Scientist: The target is the archaeal DNA-directed RNA polymerase subunit Rpo5: MKKGKVSIHEHGLVPRHEIMEGGEVKELLEKYKIKKEQLPKIKSSDPVIKEIKAVMGDVVKIKRRSRTAGKFISYRLVIE

The starting minibinder is: GEEHVSDEGNNNEEERIRFFRQVLLVIRDLIREMRGPEIVRRVRIRVRRRIFRATIIVRRVDGRLAALIWAGNELIIFKNANNVDEALRELQ

Predicted structure:
Amino acid sequence: MKKGKVSIHEHGLVPRHEIMEGGEVKELLEKYKIKKEQLPKIKSSDPVIKEIKAVMGDVVKIKRRSRTAGKFISYRLVIE
Amino acid sequence: GEEHVSDEGNNNEEERIRFFRQVLLVIRDLIREMRGPEIVRRVRIRVRRRIFRATIIVRRVDGRLAALIWAGNELIIFKNANNVDEALRELQ
Repeated sequence: MKKGKVSIHEHGLVPRHEIMEGGEVKELLEKYKIKKEQLPKIKSSDPVIKEIKAVMGDVVKIKRRSRTAGKFISYRLVIE
Repeated sequence: GEEHVSDEGNNNEEERIRFFRQVLLVIRDLIREMRGPEIVRRVRIRVRRRIFRATIIVRRVDGRLAALIWAGNELIIFKNANNVDEALRELQ
């Protein structure tokens, strides 16, 4: 477990993380009546966040490969 | 070969599918019970031997139903919860 920090899932099985644009974030928060501070957090040091070059304050949208992928979307706020 | 495709990813995906199936069953019940603009339920969802705590909100948004699922360190949004029965069939 600790020995396998290099993920074999970096290419095909890691869910896609996309940086949301500011307008898209505003629409998400307003539409679903949630506050940015309520979003679950992910650190800027996370390898996937570094890979997509997201920075503190960005909201990332997470799409998974599943038969319902377009129906279930996860969201996280990038923090330090 | 093809067996080199990640086994760990498959196990985690199967757990997520089972979790989402249970969530969809709760959402379907909540839609049937819904009387106002939203309904909130805190549940324990059992997937095999693991129990996940979730808060599920079904909310009317733009004339449609959406479900917000707070589970662990995730917020998951099911944007068109009116299609819950279709989603359940897709996860069989």

Colleague: All structures and outcomes here are computed predictions, not measurements, and real binding may differ.

Scientist: Does the binder substitution Glu13Asn leave binding intact?

Colleague: Yes, predicted binding is essentially untouched. Glu13, in the binder's first helix, only grazes target Ser66, and asparagine finds no lasting partner, so there seems little to lose. The start remains the current lead.

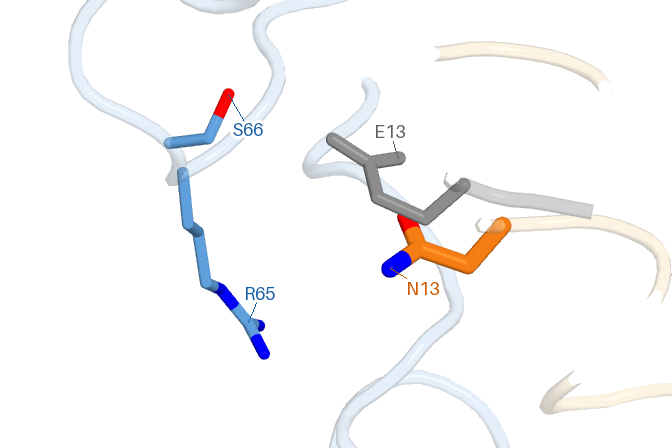
Glu13Asn near target Arg65 and Ser66, with the old side chain gray, the new one orange and target residues blue. These views use one predicted model apiece and draw its polar contacts as dashes; the text follows the consensus of the predictions, so the two can differ.

Scientist: In which direction does Arg16Glu + Phe20Tyr + Lys79Glu push binding?

Colleague: Nowhere; predicted binding stays put, so none is kept. On the binder's first helix, Glu16 forms a salt bridge with target Arg64, and Tyr20 reaches target Ala69 as well as Phe72. In a binder loop, Glu79 replaces glancing contacts with packing against target Ile73 and a hydrogen bond to Tyr75. These added contacts don't explain the flat result.

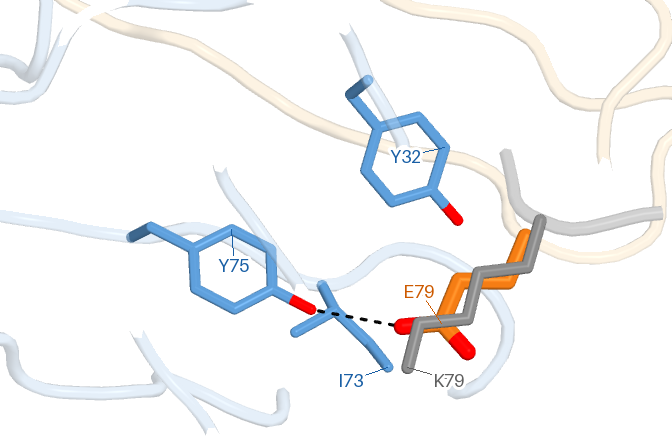
Lys79Glu with target Tyr32, Ile73 and Tyr75.

Scientist: Is Val61Glu + Phe78Ala + Ala87Arg tolerated without loss of affinity?

Colleague: No, predicted affinity drops sharply, and the binder cannot be placed reliably. In the current lead, the strand residues Val61 and Phe78 cover target Lys31 and Tyr32, and Lys71 and Phe72, respectively, while Ala87 on the binder's second helix brushes target Lys71. Lost nonpolar packing is a plausible cause, though no substitution is isolated.

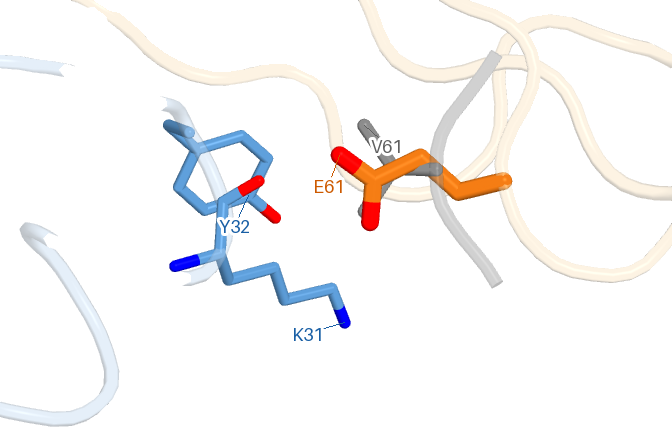
Val61Glu with target Lys31 and Tyr32.

Scientist: Is Glu13Asp an upgrade over the current lead?

Colleague: No, it's a predicted sideways move. The shorter acid gives up a faint contact with target Ser66, which apparently matters little.

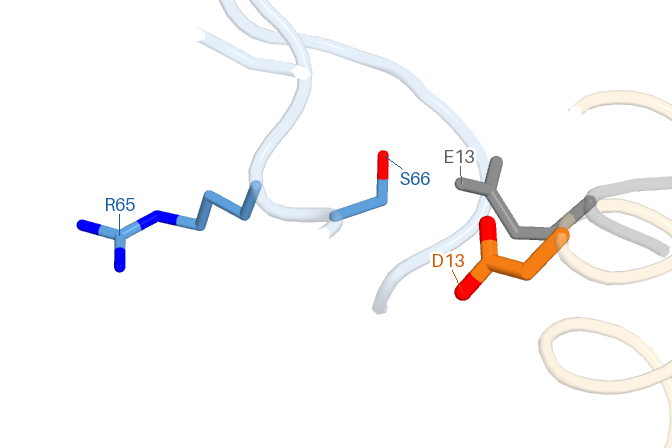
Glu13Asp near target Arg65 and Ser66.

Scientist: True or false: the Ser6Ile variant binds less tightly than the current lead.

Colleague: False; modelled binding is roughly equal. Neither side chain engages the target from this spot on the binder's first strand.

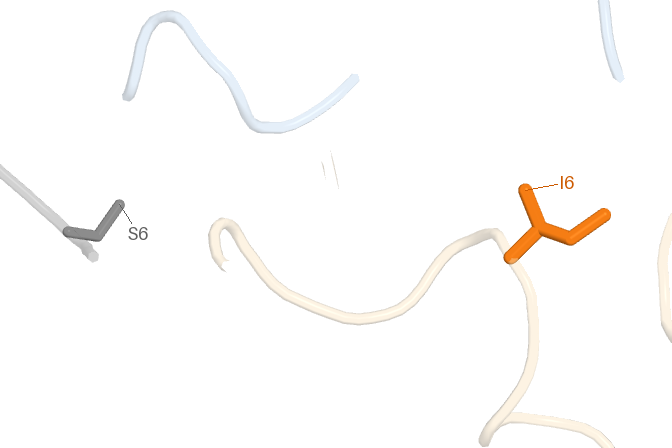
Ser6Ile, with the old binder overlaid on the new pose and no target residue close enough to draw.

Scientist: Would Glu13Asp + Leu24Ile + Glu74Gly bind any differently?

Colleague: Yes, more weakly, by prediction. Glycine in the binder's fifth strand removes Glu74's salt bridges to target Arg64 and Arg76, and Ile24 on its first helix loses leucine's contact with target Phe72. Binder Asp13 gains a hydrogen bond to target Ser66, but the pose shifts and contacts with target Lys71 break. Any of these losses could contribute.

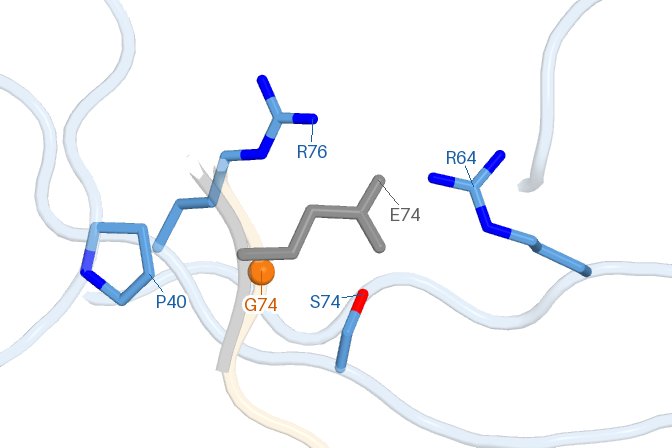
Glu74Gly with target Pro40, Arg64, Ser74 and Arg76.

Scientist: Does Asp62Glu leave binding intact?

Colleague: Yes, computed binding is about the same. Either acid in this binder loop pairs with target Lys31, and glutamate's extra packing there brings no evident benefit. The start is still the current lead.

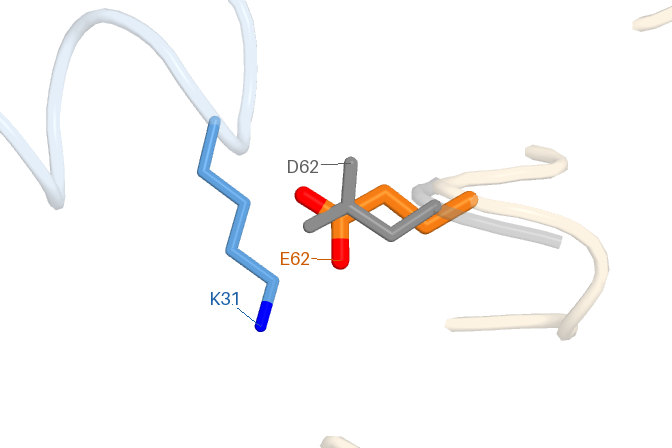
Asp62Glu beside target Lys31.

Scientist: Which way does Arg16Glu alone push binding?

Colleague: Upward, in the prediction. Binder Arg16 holds a positive charge against target Arg64, and glutamate turns that likely repulsion into a salt bridge. Binder Phe20 also settles against that arginine, and binder Glu74 gains a hydrogen bond to target Ser74. The accompanying substitutions may mask this benefit in the second round. This variant becomes the current lead.

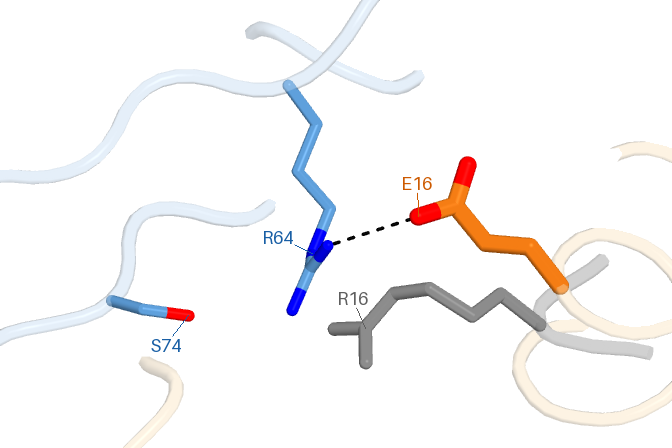
Arg16Glu with target Arg64 and Ser74.

Scientist: Is Lys79Ser tolerated without loss of affinity?

Colleague: Yes, and predicted affinity even improves, so it is carried forward. The binder's loop lysine only skims target Tyr32, Lys71, Ile73 and Tyr75. Serine just brushes that Tyr32, while binder Ile17 now meets target Thr68. Shedding a long, charged side chain with no good partner may help, but the contacts don't settle the reason.

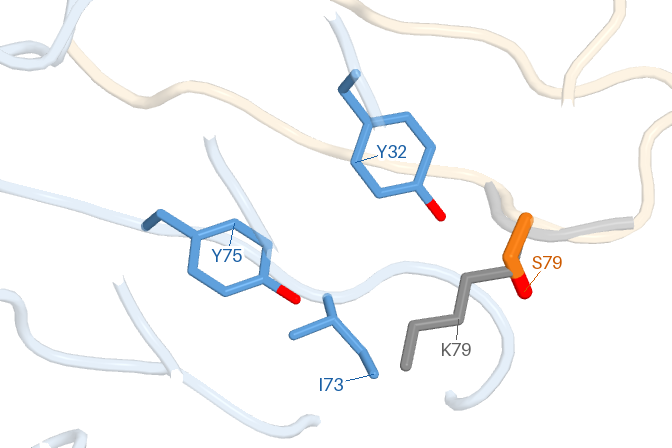
Lys79Ser with target Tyr32, Ile73 and Tyr75.

Scientist: Is Glu16Asn an upgrade over the current lead?

Colleague: No, it's a predicted downgrade. Neutral asparagine hardly reaches target Arg64, and the salt bridge disappears. This suggests that the negative charge is useful in itself, beyond the removal of arginine. The binder keeps Glu16.

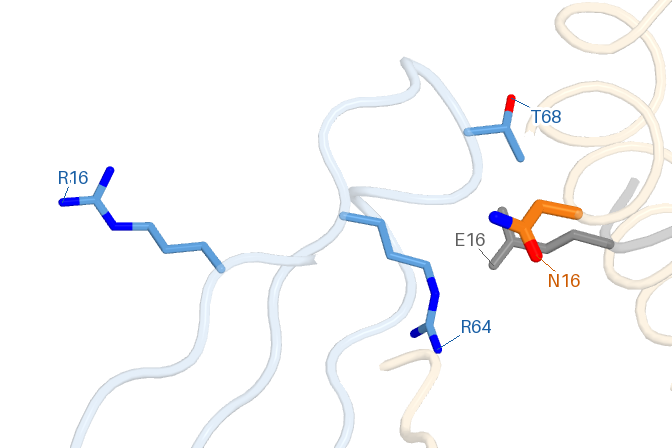
Glu16Asn with the target's own Arg16, Arg64 and Thr68.

Scientist: True or false: the Phe20Tyr variant binds less tightly than the current lead.

Colleague: False; expected binding is roughly equal, so phenylalanine stays. Tyrosine keeps the ring against target Arg64 and Phe72 and adds a hydrogen bond to that arginine. However, the pose shifts and contacts with target Ala69 and Thr68 lapse, perhaps cancelling the gain.

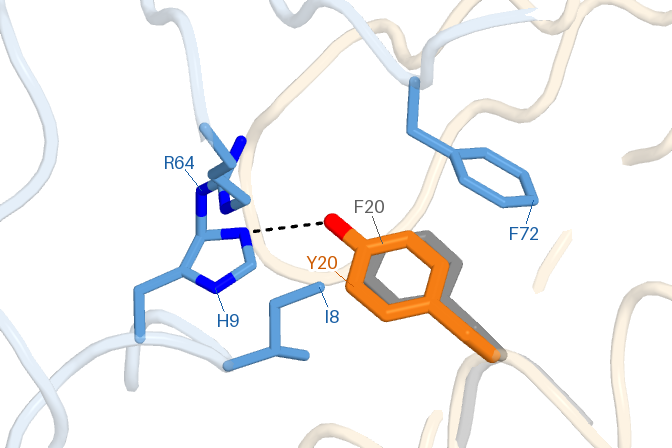
Phe20Tyr near target Ile8, His9, Arg64 and Phe72, with the old binder overlaid on the new pose.

Scientist: Would Ile77Ser make the binder hold the target any differently?

Colleague: Yes, it is predicted to hold far more weakly. Ile77, on the binder's fifth strand, lies against target Tyr32 and Tyr75 and pairs its backbone with target Ile73. Serine retains those contacts and even hydrogen-bonds to Tyr75, but a small polar group probably covers the rings poorly. The binder also moves, and its Asn73 loses hydrogen bonds to target Lys41 and Arg76.

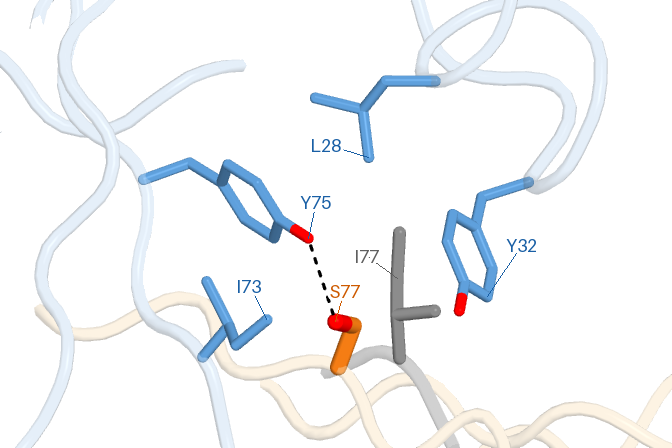
Ile77Ser with target Leu28, Tyr32, Ile73 and Tyr75.

Scientist: Is Phe20Tyr + Asn73Glu + Leu75Tyr tolerated without loss of affinity?

Colleague: No, the predicted loss is large. In the binder, Glu73 gives up the loop's hydrogen bonds to target Lys41 and Arg76, and Tyr20 leaves target Arg64 and Ala69 for Thr68. Binder Tyr75 keeps leucine's contacts with target Leu39 and Pro40 and adds Ile34, though its bulk may contribute to the shifted pose. The effects cannot be separated.

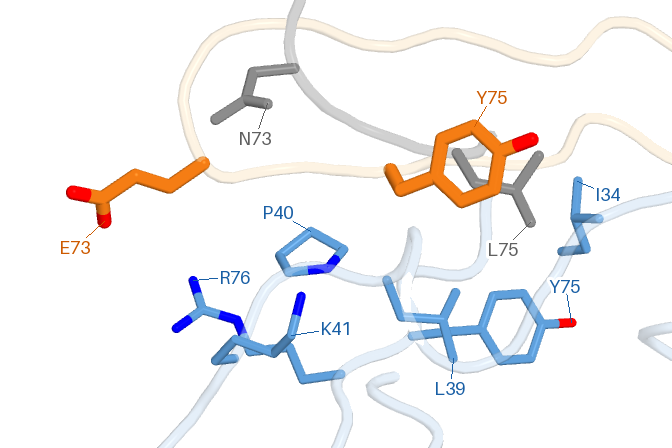
Leu75Tyr + Asn73Glu with target Ile34, Leu39, Pro40, Lys41, Tyr75 and Arg76.

Scientist: In which direction does Ile77Gln push binding?

Colleague: Steeply downward, as modelled. Glutamine preserves the backbone pairing and hydrogen-bonds to target Tyr32 and Tyr75, yet binder Asn73 again lets go of target Lys41. Since a short and a longer polar residue both fare badly, this aromatic patch probably favors a hydrophobic partner. The binder keeps Ile77.

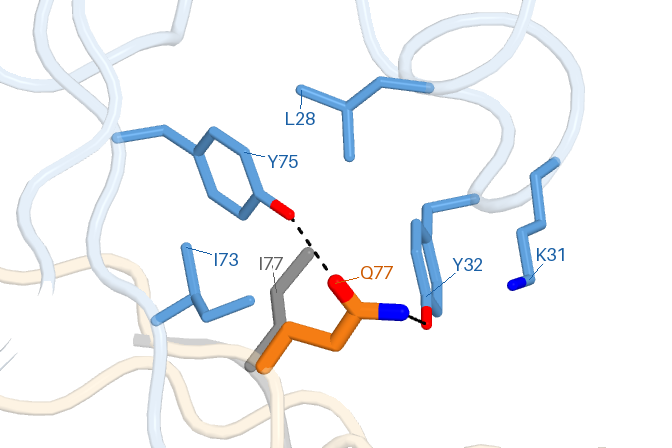
Ile77Gln with target Leu28, Lys31, Tyr32, Ile73 and Tyr75.

Scientist: Is Gly9Leu + Phe20Tyr + Ile76Ser tolerated without loss of affinity?

Colleague: Yes, computed affinity even rises, and all three enter the current lead. Ser76, on the binder's fifth strand, still touches target Phe72 and adds a hydrogen bond to target Ser74. Binder Tyr20 hydrogen-bonds to target Arg64, which the new loop leucine only grazes. Elsewhere, binder Glu8 pairs with target Arg76, and binder Glu13 and Ile17 meet target Ser66. Phe20Tyr alone is neutral, so the gain presumably needs at least one of its companions.

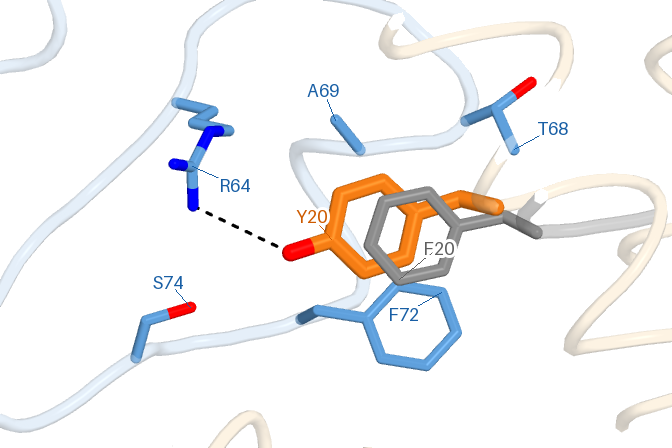
Phe20Tyr with target Arg64, Thr68, Ala69, Phe72 and Ser74.

Scientist: Is Glu74Asp an upgrade over the current lead?

Colleague: No, it's a modelled downgrade. Binder Glu74 stretches along target Ile62, Ser74 and Arg76, hydrogen-bonding to the serine and forming a salt bridge with target Arg64. Aspartate pairs with both arginines but loses the packing and hydrogen bond, and binder Glu8 loses its salt bridge. Reach appears to matter alongside charge.

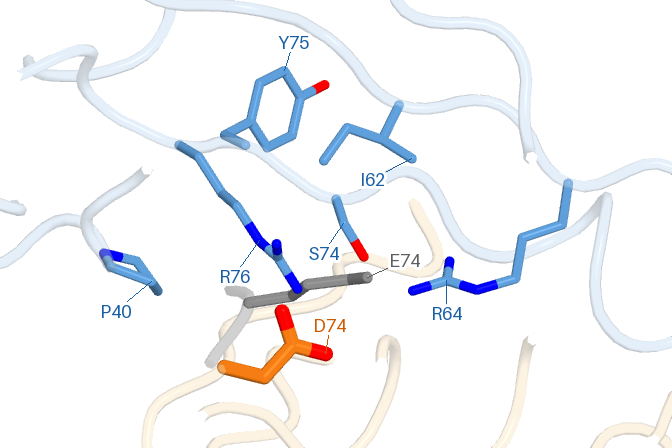
Glu74Asp with target Pro40, Ile62, Arg64, Ser74, Tyr75 and Arg76.

Scientist: True or false: Asn11Met + Val61Glu + Leu75Glu binds less tightly than the current lead.

Colleague: True, far less tightly by prediction, with no dependable pose. In the current lead, Asn11 touches target Val14 from a loop, Val61 rests on target Lys31 and Tyr32, and Leu75 on target Leu39 and Pro40. Burying acids against largely nonpolar surfaces is probably costly. Both rounds containing Val61Glu fare badly, but neither isolates it.

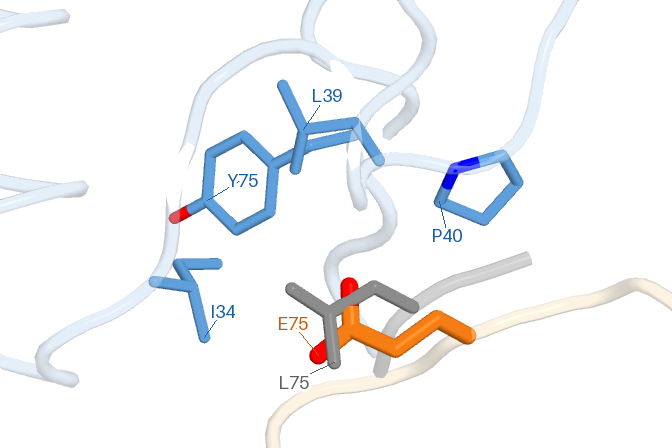
Leu75Glu with target Ile34, Leu39, Pro40 and Tyr75.

Scientist: Would Leu68Ile + Ser76Ile + Phe78Leu bind any differently?

Colleague: Yes, it is expected to bind more weakly. On the binder's strands, Ile68 still meets target Tyr32, and Leu78 still meets target Lys71 and Phe72. But binder Ile76 cannot hydrogen-bond to target Ser74, and binder Glu8's salt bridge and the contacts with target Ser66 vanish. That fits a useful role for serine, without proving it.

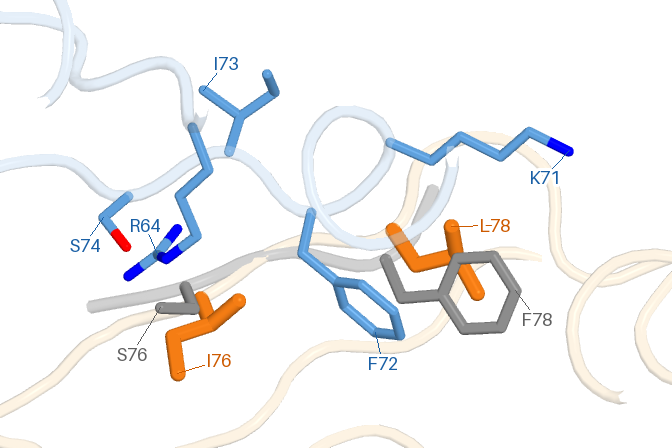
Ser76Ile + Phe78Leu with target Arg64, Lys71, Phe72, Ile73 and Ser74.

Scientist: Which design ranks best overall?

Colleague: The one carrying Gly9Leu + Arg16Glu + Phe20Tyr + Ile76Ser + Lys79Ser, predicted to bind far better than the start, with a confidently modelled interface: GEEHVSDELNNNEEEEIRFYRQVLLVIRDLIREMRGPEIVRRVRIRVRRRIFRATIIVRRVDGRLAALIWAGNELSIFSNANNVDEALRELQ

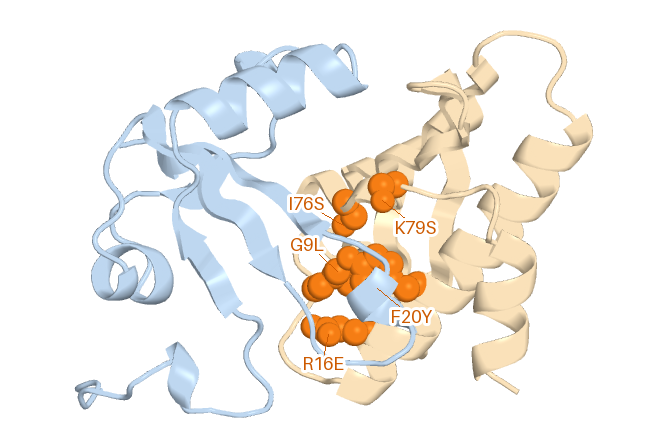
The final complex, with the target pale blue, the binder pale orange and side chains that differ from the start as orange spheres.

Scientist: What does this target want from a binder?

Colleague: The predictions favor a strand whose backbone pairs with target Ile73 and Tyr75, surrounded by hydrophobic side chains. The clearest case is binder Ile77 against target Tyr32 and Tyr75. Binder Val61, Leu75 and Phe78 extend the packing, though their evidence comes from combined substitutions. Either phenylalanine or tyrosine at binder position 20 suits target Phe72.

They also favor glutamates at binder positions 16 and 74, facing target Arg64, and a small serine at 79. Serine at 76 may help by bonding to target Ser74, while binder positions 6, 13 and 62 tolerate the single substitutions tried.

They disfavor a positive or neutral residue in place of the acid at binder position 16, a shortened side chain at 74, polar residues at 77 and, less certainly, acids at 61 and 75. An added hydrogen bond is not expected to repay the loss of a well-fitted hydrophobic side chain.